User: What chemical problem does this site on the pyridoxamine 5'-phosphate oxidase N-terminal domain-containing protein from Actinomycetes pose for a nanobody?

Reply: It mixes large aromatic side chains with charged residues and polar loop backbone. A binder has to cover the rings while offering partners to the polar groups it takes away from water.

User: Here is the target: MTAEVLKNAENPKGTSAFIFSQTAPGPTQPWGWAENLLKSASTYWLVTTSPDGRPHSRPLWGIWQRNTFWFSSQNRCGEFLKVNPRASVNLQVGEDVVMVEGSCSRVIGDDINVLAEGVGVKYDWELSVSEDRVHTRFGQSAPVFRLNPERIYGWAGIAGWESATRWDFPQS

And the starting nanobody: QLQLVESGGGLVQAGGSMRLSCAASRNIIDSSMGWHRQAPGKQRELVAKIGIAGTDYADSVKGRFTISRDNTKNTVYLQMNSLKVEDTAVYYCAAFDISSKEYYWGQGTQVTVSS

Modelled complex:
Amino acid sequence: MTAEVLKNAENPKGTSAFIFSQTAPGPTQPWGWAENLLKSASTYWLVTTSPDGRPHSRPLWGIWQRNTFWFSSQNRCGEFLKVNPRASVNLQVGEDVVMVEGSCSRVIGDDINVLAEGVGVKYDWELSVSEDRVHTRFGQSAPVFRLNPERIYGWAGIAGWESATRWDFPQS
Amino acid sequence: QLQLVESGGGLVQAGGSMRLSCAASRNIIDSSMGWHRQAPGKQRELVAKIGIAGTDYADSVKGRFTISRDNTKNTVYLQMNSLKVEDTAVYYCAAFDISSKEYYWGQGTQVTVSS
Repeated sequence: MTAEVLKNAENPKGTSAFIFSQTAPGPTQPWGWAENLLKSASTYWLVTTSPDGRPHSRPLWGIWQRNTFWFSSQNRCGEFLKVNPRASVNLQVGEDVVMVEGSCSRVIGDDINVLAEGVGVKYDWELSVSEDRVHTRFGQSAPVFRLNPERIYGWAGIAGWESATRWDFPQS
Repeated sequence: QLQLVESGGGLVQAGGSMRLSCAASRNIIDSSMGWHRQAPGKQRELVAKIGIAGTDYADSVKGRFTISRDNTKNTVYLQMNSLKVEDTAVYYCAAFDISSKEYYWGQGTQVTVSS
């Protein structure tokens, strides 16, 4: 196992995030809490920026693996990411919130299978891989992207405001 | 706790058309929806499915059948054109709830295609 793979598997350390009007740090959420939500959420909200600076938010399916978020592009979102790769992915499960900020990159080669296999298992939706794209049985295809996190925020329920937590990810 | 009710089946001549409906008892946006069919003495098979990622069809129905959904009515449709005797079967609506990973099935509706 390479040093990069071991480093990518390490848990990020959480610190208090002062997202609300609190003035003192509280107990942080463990990374396992955020990771479980990132893995288990059904729908994620991807926010991209149009070429003229307008924010654009869309629901999508996705896979959290290797400390990154994997998705196939939607037509408009894929074009926006070519111009500005900065994005966020947000989720809410009940009262629990996780927000991911980072930059997207196009996935090519064998790593496309992370998304194809993950979507098959998580959503019962078969995807095949060819030409650096995923394909449905009906032949619709899309490129694959990964969002590389720079920072993640999360908090558990409304009663856990002082538990708001930030995780920072090393830039490569 | 998701209930599915099919309607629209019946008798039709070969070459004809028919539309099946499947009403869901709650919001289906977080579900992968589909139609399956079972002919007498045969195993149940996937016909078509629809989700946020798009649609997919069995090879035997491509170009003839169209699945669609109306989320405002919590309803999924199967438009069946150019029907063949081989399409005779009980058609079942199915839902895969993504969060619970549970399948839910309707009671089925009979489609009979006469030559």

How do they meet?

Reply: All structures and outcomes here come from modelling, and none has been measured. Numbering runs sequentially along each chain, without an antibody scheme.

In CDR1, Asp30 hydrogen-bonds to target Thr43, and Ser32 touches target Trp125. In CDR2, Lys49 lies against that same tryptophan, Ile52 and Ala53 meet target Trp61, and Asp56 hydrogen-bonds to the backbone of target Arg137 and Phe138. In CDR3, Phe96 and Ile98 contact target Tyr123, while Tyr103 hydrogen-bonds to target Asp124. This is the initial working design, and each trial is compared with the working design of the moment.

User: The first trial gives the binder tryptophan in place of Ala53 and glutamine in place of Ile98. What happens?

Reply: Predicted binding is weaker. Both original residues touch target Trp61, and the variant has no reliable placement. Crowding at 53 or lost hydrophobic contact at 98 could be responsible.

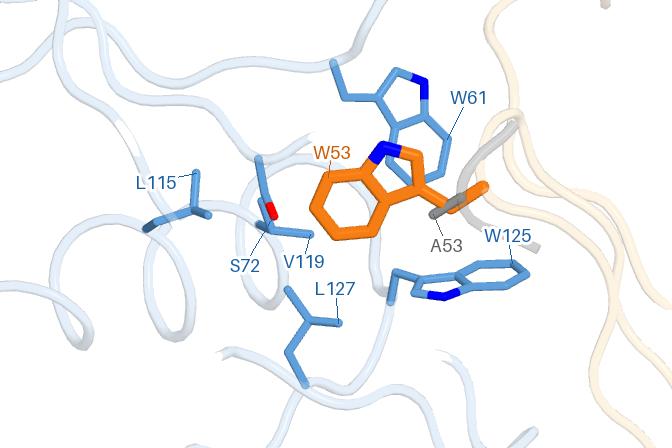
Tryptophan in place of Ala53 near target Trp61 and Trp125, with the old side chain gray, the new one orange and target residues blue. In every panel, a dashed line is a polar contact in that particular model; the discussion ignores those that don't recur across predictions.

User: What about serine in place of Lys49 and leucine in place of Thr55?

Reply: The predicted effect is negative. Lys49 rests on target Trp125, which Thr55 only grazes. Serine may be too short to keep that contact, but the variant's position is uncertain and either substitution could matter.

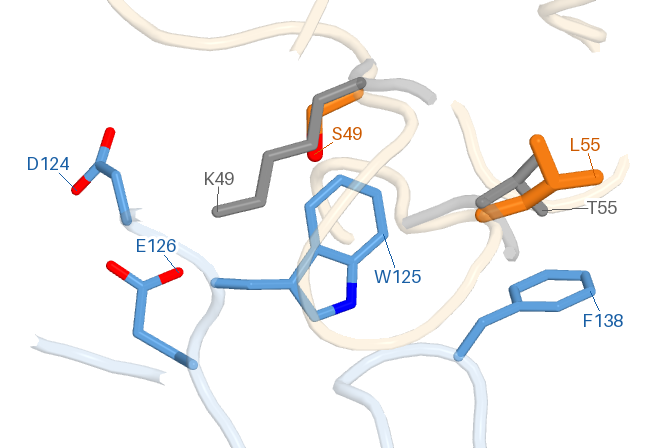
Serine in place of Lys49 and leucine in place of Thr55, overlaid on the earlier pose near target Asp124, Trp125 and Phe138.

User: And alanine in place of both Gly54 and Tyr103?

Reply: The modelled interaction gets weaker, and no dependable arrangement emerges. Gly54 hardly reaches the target, whereas Tyr103 makes a hydrogen bond to target Asp124 that an alanine side chain cannot. Losing it is a plausible cause.

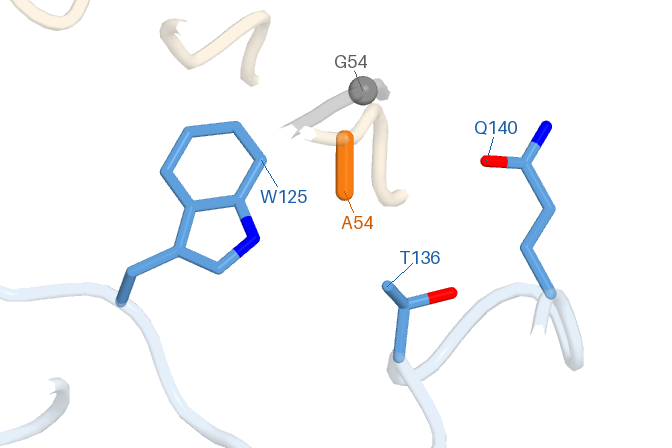
Alanine in place of Gly54, overlaid on the earlier pose near target Trp125, Thr136 and Gln140.

User: What does leucine in place of Gly54 do?

Reply: Predicted binding is much stronger, and this becomes the working design. Where glycine only brushes target Trp125 and Gln140, leucine settles against the tryptophan. Covering its broad indole ring with a hydrophobic side chain probably outweighs the lost contact between binder Ala53 and target Trp61.

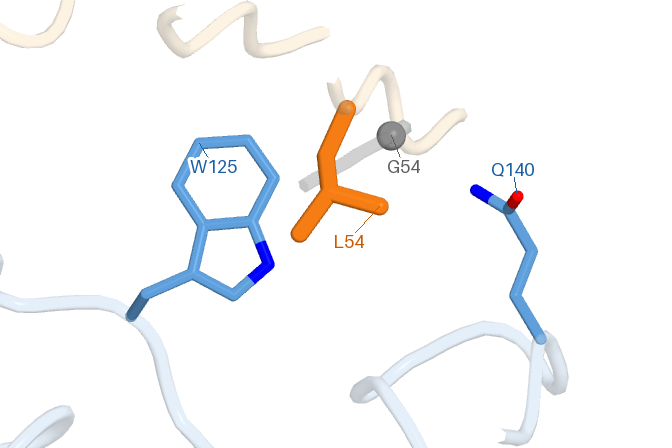
Leucine in place of Gly54, beside target Trp125 and Gln140.

User: How about valine in place of both Ile52 and Ile98?

Reply: Predicted binding is essentially unchanged, so both isoleucines stay. Val52 keeps target Leu60 and Trp61 and adds Thr43 and Pro59, while Val98 retains target Ser42, Lys122 and Tyr123. Binder Asp30 loses its hydrogen bond, which in the working design goes to target Ser42. Slightly smaller branched side chains seem tolerated as a pair.

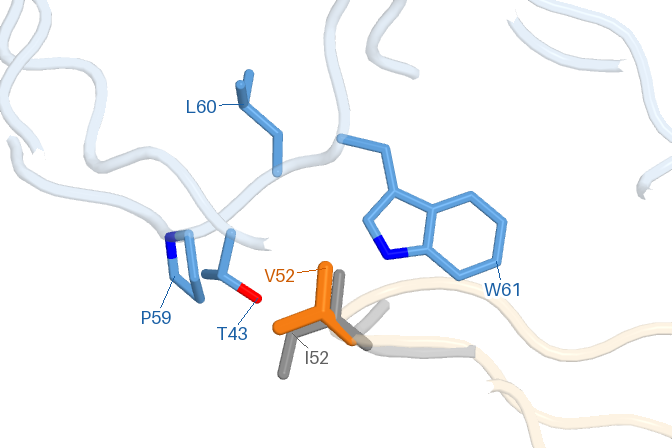
Valine in place of Ile52, with target Thr43, Pro59, Leu60 and Trp61.

User: And tyrosine in place of Lys101?

Reply: This is computed to be strongly unfavorable. The CDR3 lysine only skims target Val121 and Lys122, yet the variant cannot be placed with confidence. Those faint contacts do not explain so large a loss.

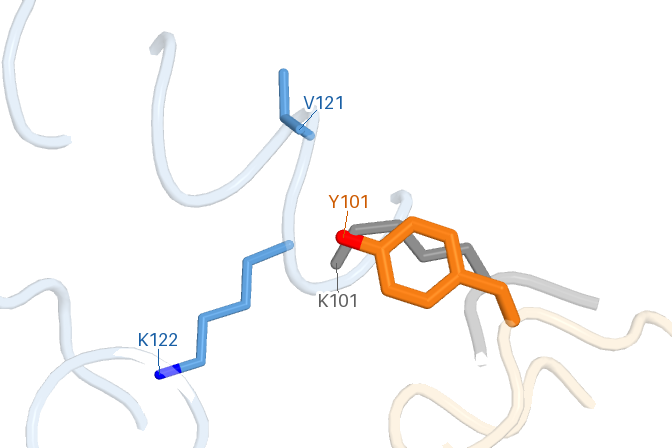
Tyrosine in place of Lys101, near target Val121 and Lys122.

User: What follows from histidine in place of Lys49 and arginine in place of Asp56?

Reply: The modelled interaction gets far weaker, with no trustworthy bound structure. In the working design, Lys49 hydrogen-bonds to the backbone of target Asp124, and Asp56 to target Thr136 and the backbone of Arg137 and Phe138. Histidine has less reach than lysine, and arginine replaces a compact acceptor with a long donor, so both sets of bonds may fail.

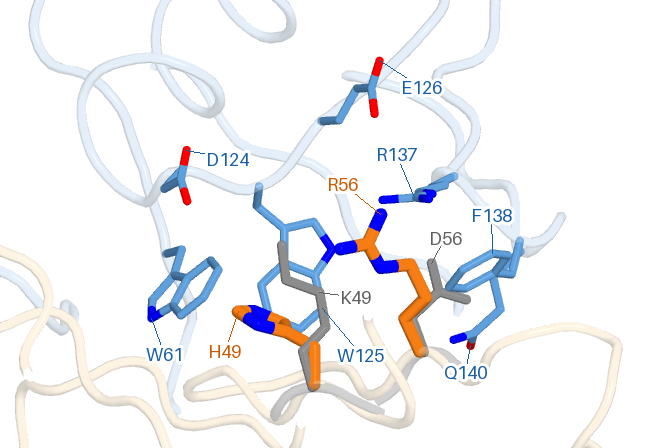
Arginine in place of Asp56 and histidine in place of Lys49, overlaid on the earlier pose near target Asp124, Trp125, Arg137 and Phe138.

User: What about phenylalanine in place of Ile52 and histidine in place of Phe96?

Reply: The pair is expected to reduce affinity sharply. Phe52 adds contact with target Thr43 and Pro59, and His96 stays against target Tyr123 and Asp124, gaining a bond to the tyrosine's backbone. Binder Leu54 also reaches target Thr136, but Asp56 loses its bond to the backbone of target Phe138. That loss, or the cost of burying polar histidine, may outweigh the additions.

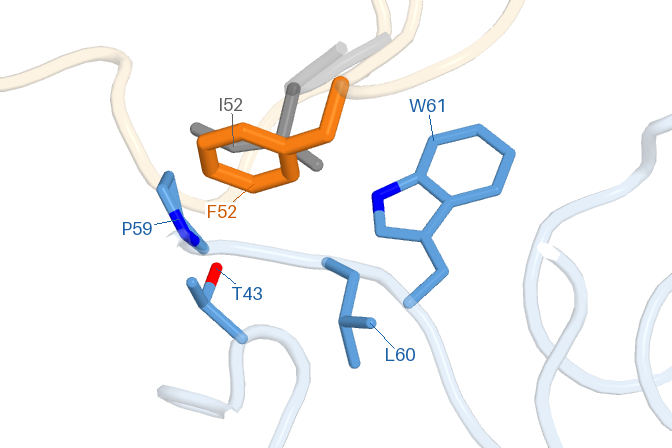
Phenylalanine in place of Ile52, with target Thr43, Pro59, Leu60 and Trp61.

User: And isoleucine in place of Leu54 with arginine in place of Tyr103?

Reply: The predicted effect is positive, and both enter the working design. Ile54 maintains the contact with target Trp125, while Arg103 turns a hydrogen bond with target Asp124 into a salt bridge. Charge pairing is a reasonable explanation, though this trial cannot separate it from the new shape at 54.

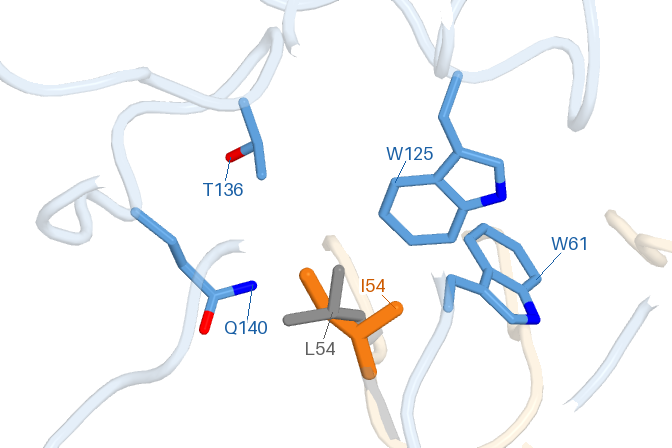
Isoleucine in place of Leu54, with target Trp61, Trp125, Thr136 and Gln140.

User: What comes of alanine in place of Ile29 and serine in place of Ala53?

Reply: The predicted effect is neutral, and neither is kept. Position 29 has no lasting target contact either way, and serine, like alanine, scarcely reaches target Pro59. Its hydroxyl apparently finds no useful partner.

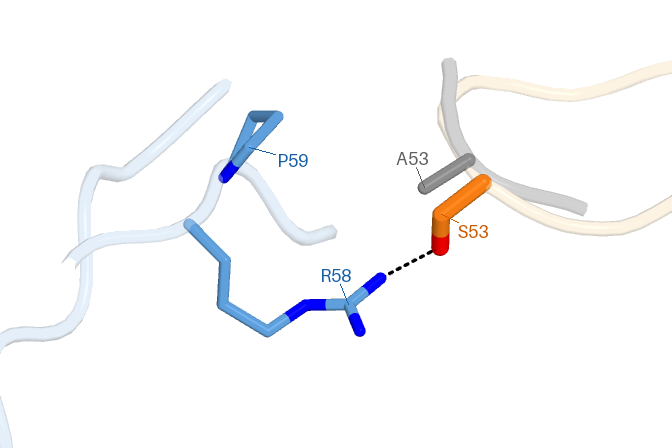
Serine in place of Ala53, near target Arg58 and Pro59.

User: How does tyrosine in place of Lys49 fare?

Reply: Predicted binding is much weaker, and the model finds no convincing fit. This single substitution shows that position 49 matters in its own right. Lysine can lay its flexible chain along target Trp125 while bonding to the backbone of target Asp124, a combination that a rigid ring probably cannot reproduce.

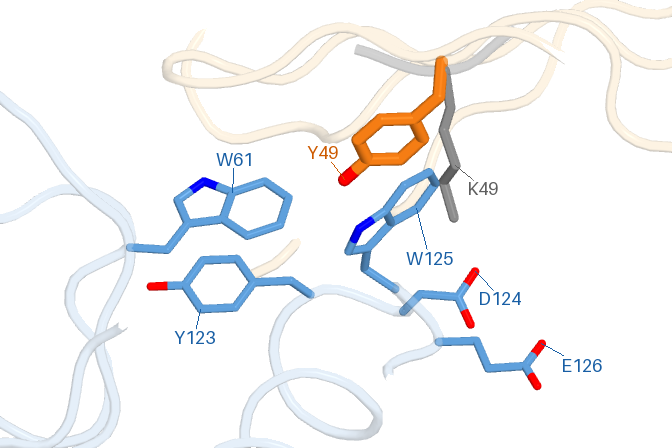
Tyrosine in place of Lys49, near target Trp61, Asp124 and Trp125.

User: And valine in place of Ile29 with leucine in place of Ile98?

Reply: This is computed to be unfavorable. Position 29 still makes no steady contact, and Leu98 meets target Ser42 and Tyr123 just as isoleucine does. The contacts leave the decline unexplained, although the branching at 98 might matter.

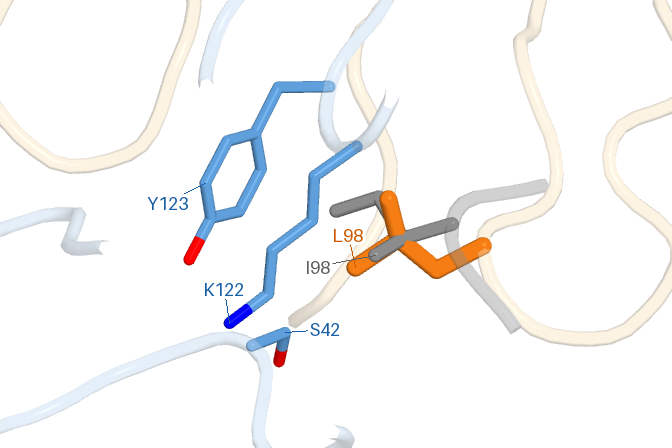
Leucine in place of Ile98, with target Ser42, Lys122 and Tyr123.

User: What about threonine in place of Asp30 and isoleucine in place of Lys49?

Reply: The predicted effect is strongly negative. Thr30 still touches target Ser42 and Ile49 target Trp125, but the hydrogen bonds to target Ser42 and the Asp124 backbone vanish. Binder Asp56 also loses its bond to the backbone of target Arg137. Binder Ser32 and Ile98 gain tryptophan contacts, which seem a poor exchange for those polar links.

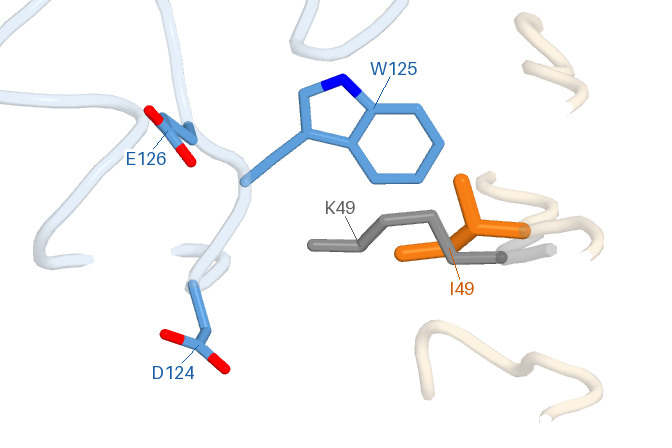
Isoleucine in place of Lys49, beside target Asp124, Trp125 and Glu126.

User: What happens with valine in place of Ser32 and leucine in place of Asp56?

Reply: The modelled interaction gets weaker. Val32 presses against target Trp61 and Trp125, and Leu56 against target Trp125, Thr136 and Phe138. Binder Lys49 gains a salt bridge to target Asp124, and Ile54 reaches target Trp61. However, aspartate's hydrogen bonds to target Thr136, Arg137, Phe138 and Gln140 disappear, and framework Leu46 leaves that loop. These losses probably dominate.

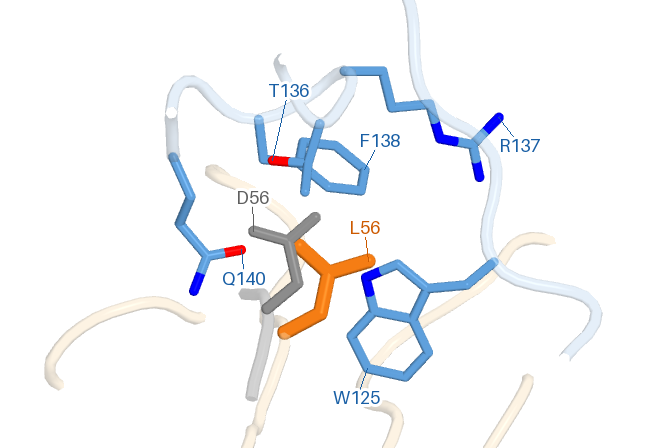
Leucine in place of Asp56, with target Trp125, Thr136, Arg137, Phe138 and Gln140.

User: And alanine in place of Ile29 alone?

Reply: Predicted binding stays about level, so the working design stands. Neither side chain engages the target steadily, and a lost contact between binder Leu46 and target Arg137 has little apparent cost.

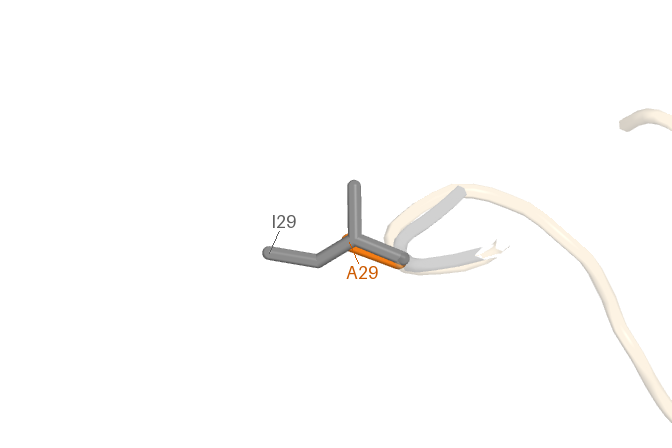
Alanine in place of Ile29, with no target residue close enough to draw.

User: What does valine in place of Met33 do?

Reply: It is computed to be roughly neutral and is not adopted. This CDR1 position makes no persistent target contact with either side chain.

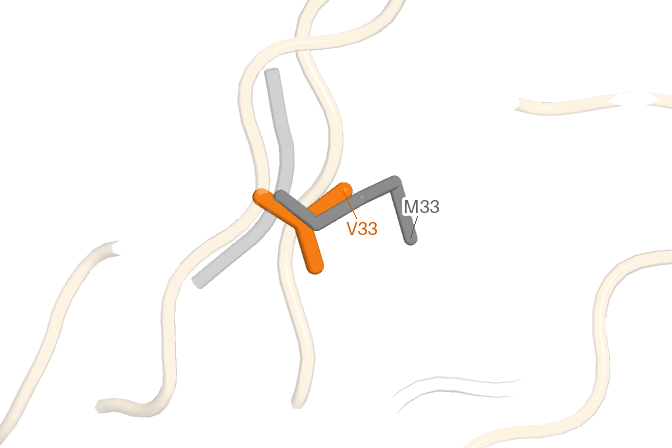
Valine in place of Met33, with no target residue within drawing range.

User: How about methionine in place of Ala58?

Reply: The modelled interaction hardly changes, and alanine stays. Both residues touch target Phe138, so the longer side chain seems to add little to what a methyl group supplies.

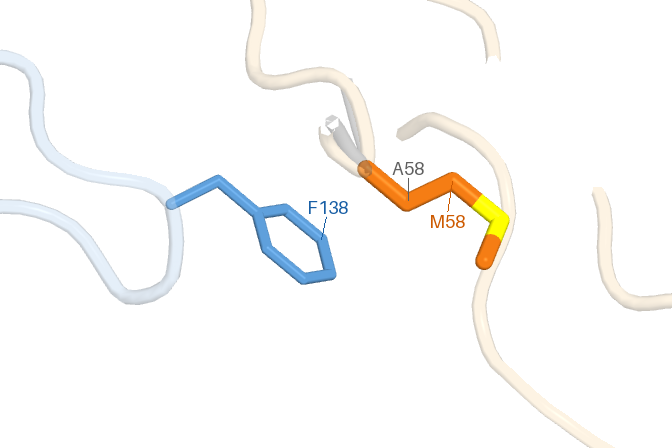
Methionine in place of Ala58, beside target Phe138.

User: And alanine in place of Ile29 with valine in place of Met33?

Reply: The pair is expected to enhance affinity, and both join the working design. Neither residue contacts the target steadily, and each is neutral alone. Together they bring binder Ser32 against target Trp125, while binder Ile52 loses target Thr43. Two smaller side chains may let CDR1 settle differently, though that is an inference.

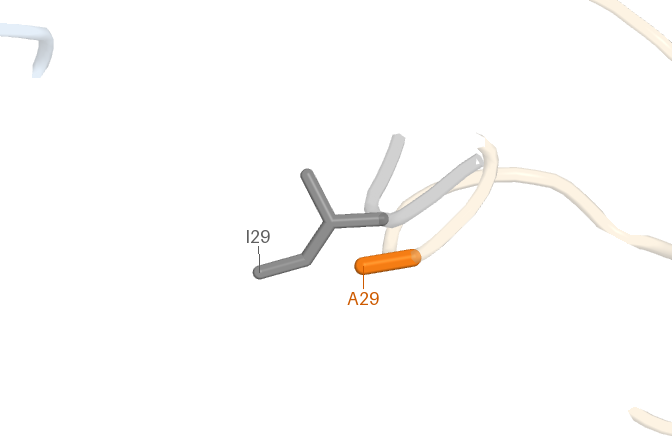
Alanine in place of Ile29, with no target residue near enough to show.

User: Which design comes out best overall?

Reply: It is this one: QLQLVESGGGLVQAGGSMRLSCAASRNIADSSVGWHRQAPGKQRELVAKIGIAITDYADSVKGRFTISRDNTKNTVYLQMNSLKVEDTAVYYCAAFDISSKERYWGQGTQVTVSS

It carries alanine in place of Ile29, valine in place of Met33, isoleucine in place of Gly54 and arginine in place of Tyr103. Predicted binding is far stronger than at the start, and the interface is modelled with confidence.

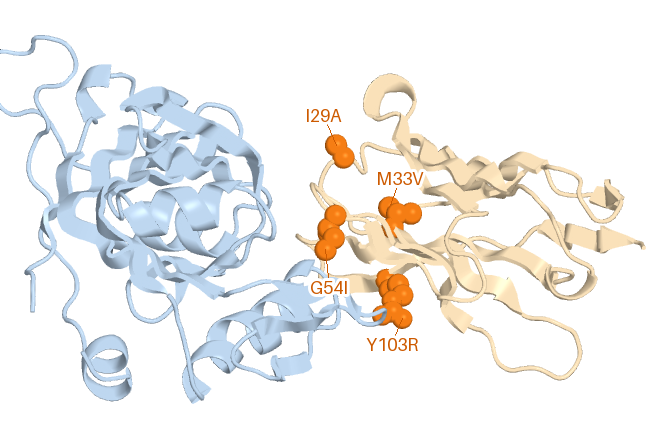
The whole final complex, with the target pale blue, the binder pale orange and side chains that differ from the start as orange spheres.

User: What does this target want from a binder?

Reply: The predictions favor hydrophobic cover for its aromatic rings, held within specific polar bonds. The clearest gain is a branched aliphatic side chain at binder position 54, against target Trp125. Isoleucine or valine suits 52, by target Leu60 and Trp61, and also 98, which joins binder Phe96 on target Tyr123.

For the polar groups, they favor lysine at 49, bonding to the backbone of target Asp124, and aspartate at 56, bonding along the target stretch from Thr136 to Gln140. Framework Leu46 and Lys62 support that stretch at target Phe138. Arginine at 103 complements target Asp124, though its benefit appears only alongside Ile54. Smaller residues at 29 and 33 help as a pair.

The predictions argue against replacing Lys49, or putting tyrosine at 101. With less certainty, since the substitutions come paired, they also disfavor arginine or leucine at 56, large rings at 52 or 53, histidine at 96, and glutamine or leucine at 98. Wherever a variant adds contacts but gives up hydrogen bonds to the target's backbone, predicted binding is weaker.